# Nanobody variants against the bacterial endoribonuclease VapD

The target, endoribonuclease VapD: MYAISFDLDTEQLKQQYPNDSWQNAYDDIRKELMPLGFTWQQGSVYFGDENMNAVKCVLAAQVLSKAYPWFKSSVRDIRMLRIEDINDLSPAL

The starting nanobody, numbered sequentially rather than by an antibody scheme: QLQLVESGGGLVQAGGSMRLSCAASRNSPLLLMGWHRQAPGKQRELVAKIFFEIITYADSVKGRFTISRDNTKNTVYLQMNSLKVEDTAVYYCAAYDVEDIDYYWGQGTQVTVSS

The two are predicted to dock like this:
């Protein structure tokens, strides 16, 4: 299973976003990634579907960067994660 | 540079059907193609998109619109059935070209649904 995780530099985002509603950047990213087979999890973590692979993740990141001029300059960190297992820890609470 | 040419737009009565076509100018692997639309005074919105095997529709068109692709012709289609006045918009084809590492838009085609 693959996931994309990113971290935005909020100071850069405030400067680069085209208007004062810079927090809408997170919704913009969600709207762009979800049609590409990702599901928002929490914060800036998106899980890919069962058919997700490394090529699709790379292309999704490129598409996102082309869709929003502010994205590349505002990203502090962006990673593709290959996840072997996901285990729910709620039962251990 | 990739060129996208939309065709098939026009005037149609509510409840009618229409098919849009978008032809790409070269034979490159187009892994991401789709349709967006923009009604007067509104923001451009996603209508339907193909990303590899994944097909996504906007909720407002599910069950009425069908996107398909002919890889031999580098063409994507949008079949629009049960058209509503709310579907009136300029429809834009969009595609991501992996060779150019860039996203391209067509000029748009007007779809007008009359009551």
């Amino acid at each position: 299973m693959y996931a994309i995780s990113f971290d935005l530099d909020t100071e850069q985002l405030k400067q680069q976003y085209p208007n004062d509603s810079w927090q809408n950047a997170y919704d913009d990213i969600r709207k762009e990634l979800m049609p590409l087979g990702f599901t928002w999890q929490q914060g800036s973590v998106y899980f890919g579907d069962e058919n997700m692979n490394a090529v699709k993740c790379v292309l999704a990141a490129q598409v996102l960067s082309k869709a929003y001029p502010w994205f590349k300059s505002s990203v502090r960190d962006i990673r593709m994660l290959r996840i072997e297992d996901i285990n729910d820890l709620s039962p251990a609470l | 540079q990739l060129q996208l040419v939309e065709s098939g737009g026009g005037l149609v009565q509510a409840g009618g059907s229409m098919r849009l076509s978008c032809a790409a100018s070269r034979n490159s692997p187009l892994l991401l193609m789709g349709w967006h639309r923009q009604a007067p005074g509104k923001q451009r919105e996603l209508v339907a998109k193909i990303f590899f095997e994944i097909i996504t529709y906007a909720d407002s068109v599910k069950g009425r619109f069908t996107i398909s692709r002919d890889n031999t012709k580098n063409t994507v289609y949008l079949q629009m059935n049960s058209l509503k006045v709310e579907d009136t918009a300029v429809y834009y084809c969009a595609a991501y070209d992996v060779e150019d590492i860039d996203y391209y838009w067509g000029q748009g085609t007007q779809v007008t649904v009359s009551s």

Every structure and every effect on binding described here comes from computation, and none has been measured.

## Round 1: isoleucine 54 to threonine

Changing isoleucine 54 to threonine in the nanobody's CDR2 gives a higher predicted affinity than the starting design. Ile54 only grazes Pro35, Leu36, Gly37 and Asp49 of VapD, whereas Thr54 hydrogen-bonds to Asp49. A hydroxyl is probably a better neighbour for that carboxylate than a hydrocarbon. Next door, the binder's Glu53 gains contact with the target's Asn51 and no longer sits close to the like charge of Asp49, which may also help. Thr54 is carried forward.

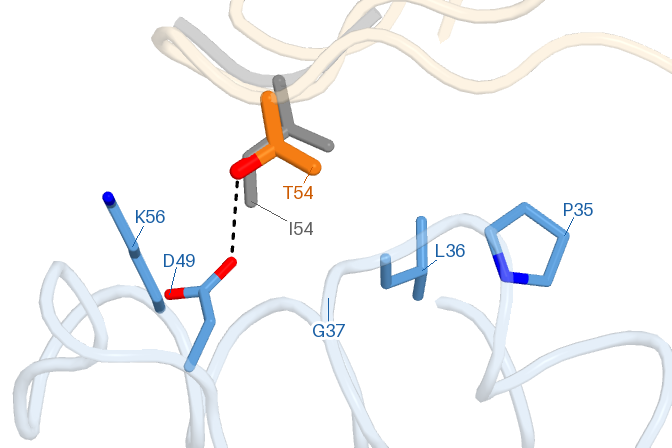
Isoleucine 54 to threonine, with the old side chain in gray, the new one in orange, and VapD's Pro35, Leu36, Gly37, Asp49 and Lys56 in blue. The close-ups each come from a single predicted structure, whose polar contacts are dashed; only those that persist from model to model count as bonds in the text.

## Round 2: phenylalanine 51 to glutamine

With phenylalanine 51 changed to glutamine, predicted affinity is far lower than for the best design so far. This CDR2 ring lies against Leu36, Lys56 and Leu59, all on VapD helices. The variant cannot be placed reliably, but a polar amide is presumably poor cover for leucines and the aliphatic stem of a lysine. Phe51 stays.

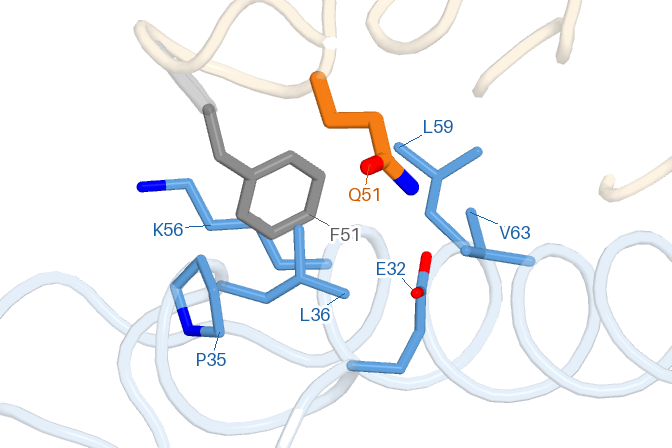
Phenylalanine 51 to glutamine, with target residues including Leu36, Lys56 and Leu59.

## Round 3: aspartate 102 to serine

In CDR3, aspartate 102 to serine lowers predicted affinity and is not kept. Asp102 makes only glancing contact with the target's Lys66, yet opposite charges attract without close packing, and a neutral serine would forfeit that attraction. This remains an inference, since the variant's position on VapD is uncertain.

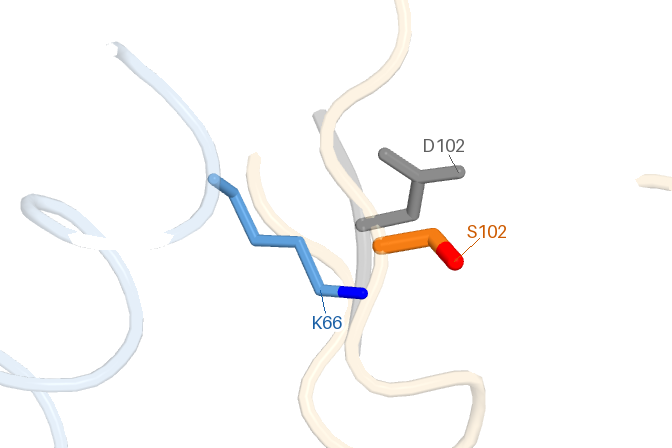
Aspartate 102 to serine, beside Lys66 of VapD.

## Round 4: phenylalanine 51 to leucine

The replacement of phenylalanine 51 by leucine leaves predicted affinity much lower, so it is dropped. No dependable arrangement of the complex emerges. Leucine keeps the position hydrophobic, which suggests that the target's Leu36, Lys56 and Leu59 need something more, perhaps the reach and flat face of the ring.

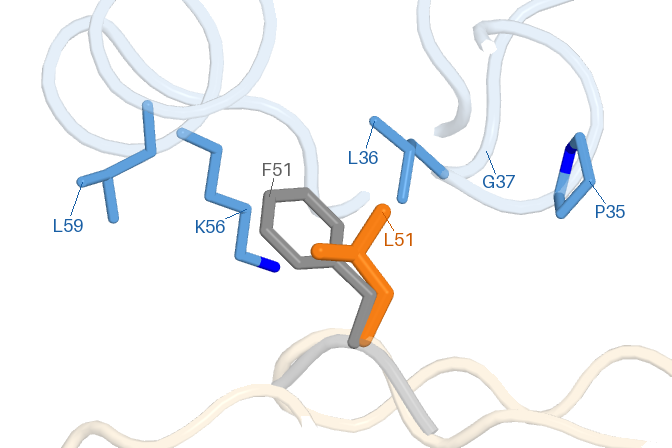
Phenylalanine 51 to leucine, overlaid on the earlier design's pose, with VapD's Pro35, Leu36, Gly37, Lys56 and Leu59.

## Round 5: aspartate 102 to glutamate

Predicted affinity is essentially unchanged on going from aspartate 102 to glutamate. The longer side chain turns a marginal contact with the target's Lys66 into a salt bridge. Such bridges often yield little once desolvation and lost flexibility are paid for. Read alongside serine, this suggests that the negative charge matters more than its exact reach. The design keeps Asp102.

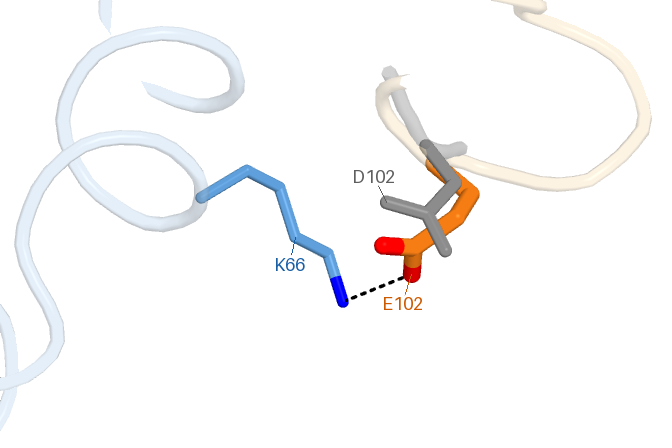
Aspartate 102 to glutamate, shown with the target's Lys66.

## Round 6: phenylalanine 52 to glutamine

Taking phenylalanine 52 to glutamine lowers predicted affinity sharply. Phe52 rests on Lys56 and Leu59 of VapD, sharing them with the binder's Phe51, so the adjacent rings seem to form a joint nonpolar surface. Glutamine would interrupt it, although the modelled complex is too uncertain to show how. Phe52 is retained.

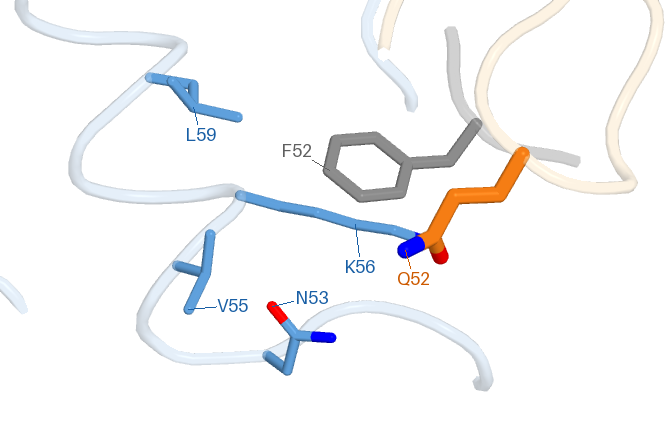
Phenylalanine 52 to glutamine, near VapD's Asn53, Val55, Lys56 and Leu59.

## Round 7: phenylalanine 51 to valine

Phenylalanine 51 to valine comes out far lower in predicted affinity than the best design so far and is set aside. There is no trustworthy placement to inspect. Valine is short and branches next to the backbone, so it probably cannot span the target's Leu36, Lys56 and Leu59 as the ring does.

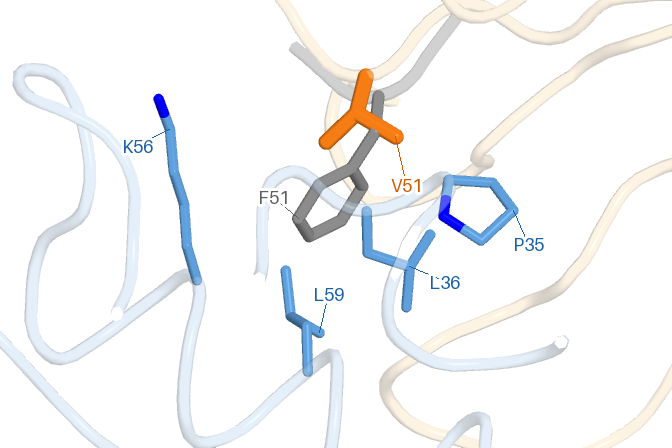
Phenylalanine 51 to valine, superimposed on the earlier design's pose, with the target's Pro35, Leu36, Lys56 and Leu59.

## Round 8: tyrosine 96 to alanine

Trimming tyrosine 96 to alanine in CDR3 makes predicted affinity much lower. Tyr96 hydrogen-bonds to Gln62 and leans on Val63, both on a VapD helix. A methyl group is unlikely to supply either interaction, and the variant has no well-defined binding mode. This round cannot separate the value of the hydrogen bond from that of the bulk, and the alanine is discarded.

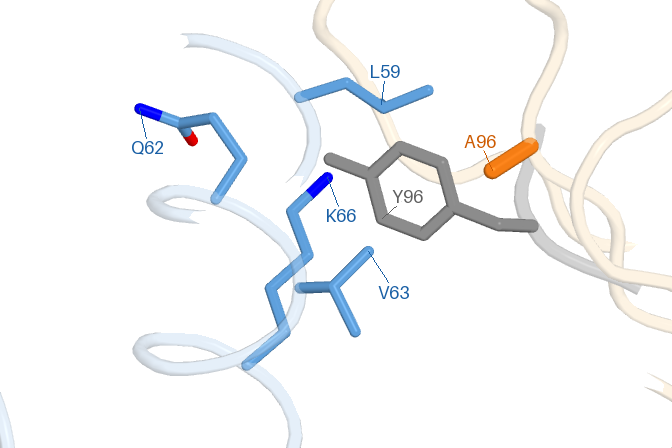
Tyrosine 96 to alanine, with Leu59, Gln62, Val63 and Lys66 of the target.

## Round 9: phenylalanine 51 to tryptophan

Enlarging phenylalanine 51 to tryptophan lowers predicted affinity, though less severely than glutamine, leucine or valine. The new contacts cannot be read with confidence. One interpretation is that an aromatic face suits VapD's Leu36, Lys56 and Leu59, but the indole is too large to settle there as well as a phenyl ring. Phe51 remains.

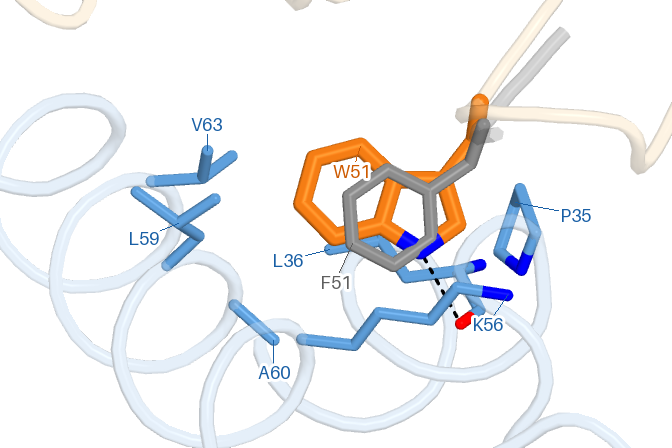
Phenylalanine 51 to tryptophan, among VapD's Pro35, Leu36, Lys56, Leu59, Ala60 and Val63.

## Round 10: threonine 54 to serine

Predicted affinity is lower when threonine 54 goes to serine. The hydrogen bond to the target's Asp49 gives way to a faint contact, even though serine also has a hydroxyl. Threonine's methyl branch may hold that group in a useful orientation. Isoleucine offers branching alone and serine the hydroxyl alone, while Thr54, which stays, has both.

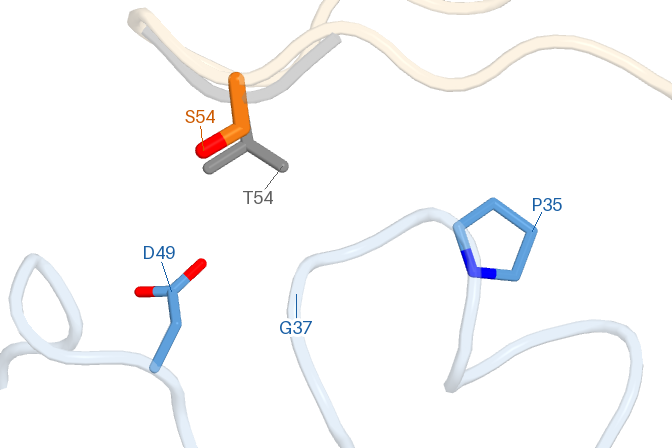
Threonine 54 to serine, next to the target's Pro35, Gly37 and Asp49.

## Round 11: threonine 56 to alanine

Trimming threonine 56 to alanine in CDR2 makes predicted affinity higher. Thr56 sits against VapD's Pro35 and hydrogen-bonds to its backbone; Ala56 keeps the contact and gives up the bond. The contacts alone do not explain the gain. Possibly space is tight beside the proline, and a small side chain fits with less strain. Ala56 joins Thr54 in the best design so far.

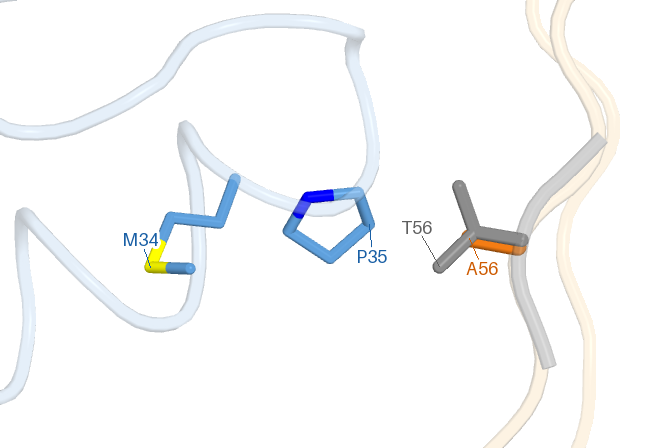
Threonine 56 to alanine, with Met34 and Pro35 of VapD.

## Round 12: tyrosine 96 to leucine

Against that updated design, tyrosine 96 to leucine gives lower predicted affinity and is not adopted. Leu96 loses the hydrogen bond to the target's Gln62 and only brushes its Leu59 and Val63. The binder's Ile101 picks up contact with Gln62, but its Tyr103 comes away from Val63. Leucine costs less than alanine does, consistent with a site that rewards side-chain surface.

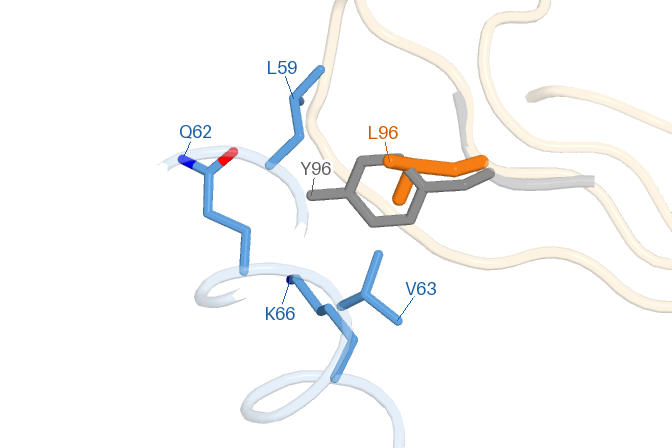
Tyrosine 96 to leucine, alongside VapD's Leu59, Gln62, Val63 and Lys66.

## Round 13: tyrosine 103 to methionine

Switching tyrosine 103 to methionine leaves predicted affinity about level. This CDR3 tyrosine lies against the target's Val63, while methionine merely skims its Lys66. Losing the ring's contact at no evident cost suggests that it contributes little. With nothing gained, Tyr103 is kept.

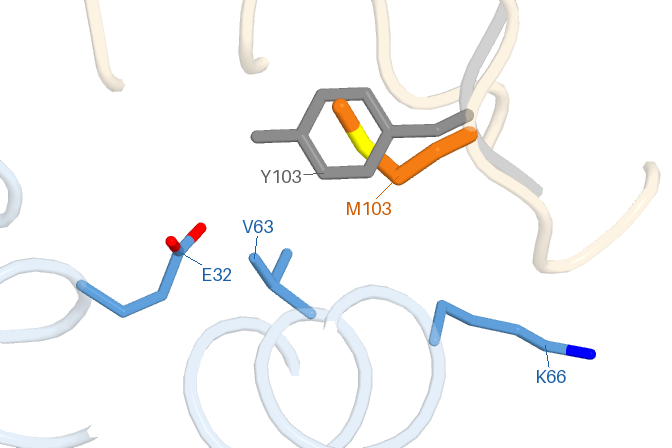
Tyrosine 103 to methionine, with the target's Glu32, Val63 and Lys66.

## Round 14: tyrosine 96 to tryptophan

Enlarging tyrosine 96 to tryptophan yields higher predicted affinity than the best design so far. The hydrogen bond to VapD's Gln62 goes, but the indole spreads over Gln62, Val63 and Lys66, and the binder's Ile101 also meets Gln62. Elsewhere, binder Leu32 loses contact with target Leu36, and binder Lys49 loses a salt bridge to target Glu32.

Broader coverage of the helix apparently outweighs those losses, since the predictions at this position follow size from alanine through leucine and tyrosine to tryptophan. Trp96 is carried forward with Thr54 and Ala56.

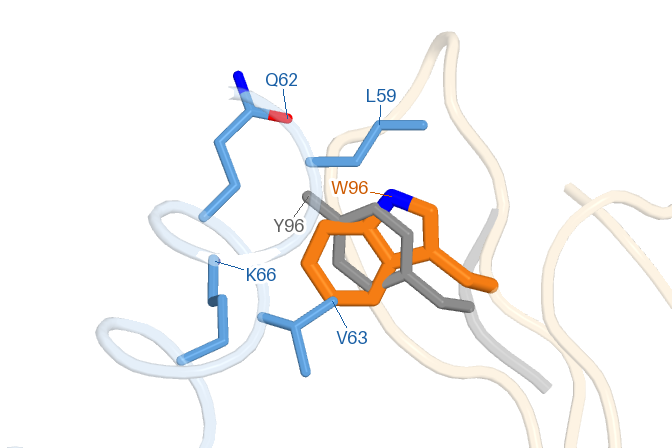
Tyrosine 96 to tryptophan, shown with Leu59, Gln62, Val63 and Lys66 of VapD.

## Round 15: glutamate 53 to valine

Predicted affinity is far lower after changing glutamate 53 to valine in CDR2. Glu53 forms a salt bridge with the target's Lys56, and both touches and hydrogen-bonds to Asn51 in a VapD loop. Valine has neither the charge nor the polar reach for this, which likely accounts for the drop, although the variant cannot be positioned with any certainty. Glu53 stays.

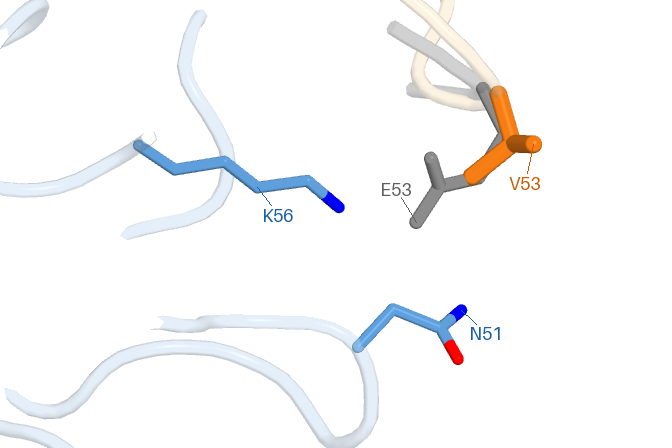
Glutamate 53 to valine, laid over the earlier design's pose, with the target's Asn51 and Lys56.

## Round 16: phenylalanine 52 to tyrosine

Converting phenylalanine 52 to tyrosine lowers predicted affinity, so the replacement is left behind. Either ring contacts VapD's Lys56 and Leu59, which offers no direct explanation. The binder's Leu32 does lose contact with the target's Val63, so the added hydroxyl may shift the fit, or it may be costly to shield from water.

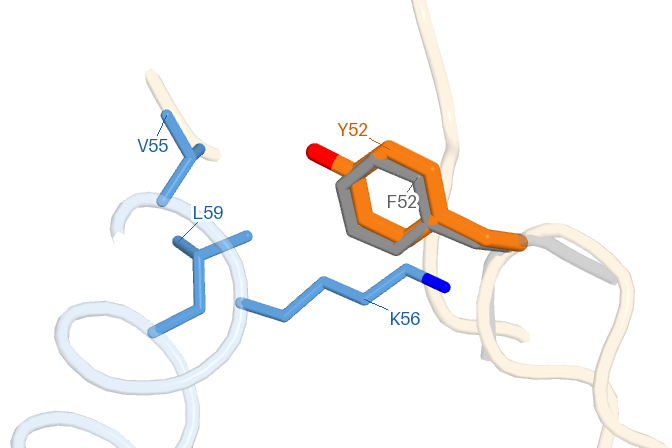
Phenylalanine 52 to tyrosine, beside VapD's Val55, Lys56 and Leu59.

## Round 17: alanine 56 to valine

Going from alanine 56 to valine gives much lower predicted affinity. Both residues touch the target's Pro35, so the contacts do not reveal why. Crowding would fit all three residues seen here: alanine is small enough, threonine is branched but partly compensates with a hydrogen bond, and valine brings similar bulk without that bond. Ala56 is retained.

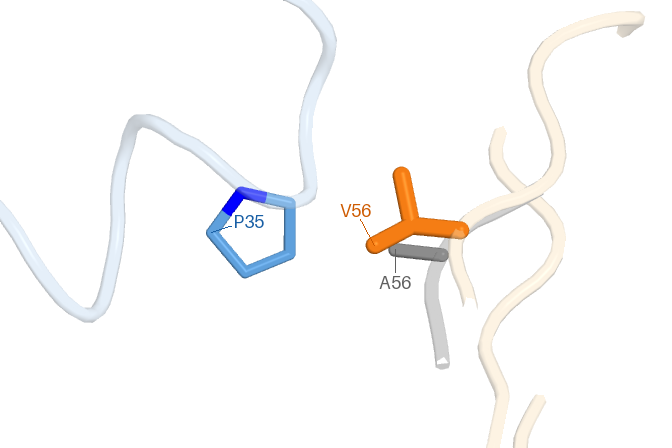
Alanine 56 to valine, next to Pro35 of the target.

## Round 18: leucine 32 to methionine

In CDR1, leucine 32 to methionine results in lower predicted affinity. Leu32 sits against VapD's Val63, whereas Met32 finds no consistent partner on the target, and the binder's Tyr103 also loses Val63. The compact, branched leucine may support this region better than a flexible chain does. Leu32 is kept.

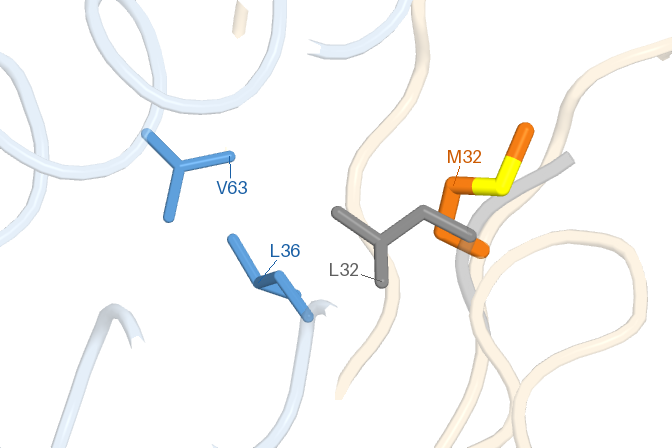
Leucine 32 to methionine, with VapD's Leu36 and Val63.

## The resulting design

The best design overall combines isoleucine 54 to threonine, threonine 56 to alanine and tyrosine 96 to tryptophan. Its predicted affinity is far higher than that of the starting nanobody, and its interface is modelled with moderate confidence.

Its sequence: QLQLVESGGGLVQAGGSMRLSCAASRNSPLLLMGWHRQAPGKQRELVAKIFFETIAYADSVKGRFTISRDNTKNTVYLQMNSLKVEDTAVYYCAAWDVEDIDYYWGQGTQVTVSS

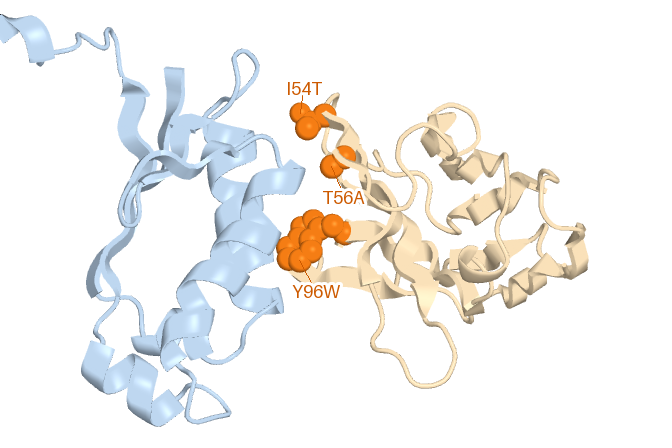
The whole final complex, with VapD in pale blue, the nanobody in pale orange and the side chains that differ from the start as orange spheres.

## What VapD wants from a binder

The predictions favor aromatic cover for VapD's helical surface. Phenylalanine is preferred at binder position 51, against the target's Leu36, Lys56 and Leu59, and at 52, against Lys56 and Leu59. Position 96 does best with a broad tryptophan across the target's Gln62, Val63 and Lys66, while leucine at binder position 32 adds contact with Val63.

Around these, the predictions favor matched polar groups: the binder's Glu53 for VapD's Lys56 and Asn51, its Thr54 for VapD's Asp49, and either acidic residue at 102 near VapD's Lys66. Binder position 56 is best kept as small as alanine against the target's Pro35, whereas 103 accepts methionine about as well as tyrosine.

The replacements most worth avoiding, by predicted affinity, are those that remove the ring at binder position 51 or 52, cut 96 down to alanine, or put valine at 53 or 56. Smaller but clear penalties come with tryptophan at 51, tyrosine at 52, serine at 54 or 102, leucine at 96 and methionine at 32.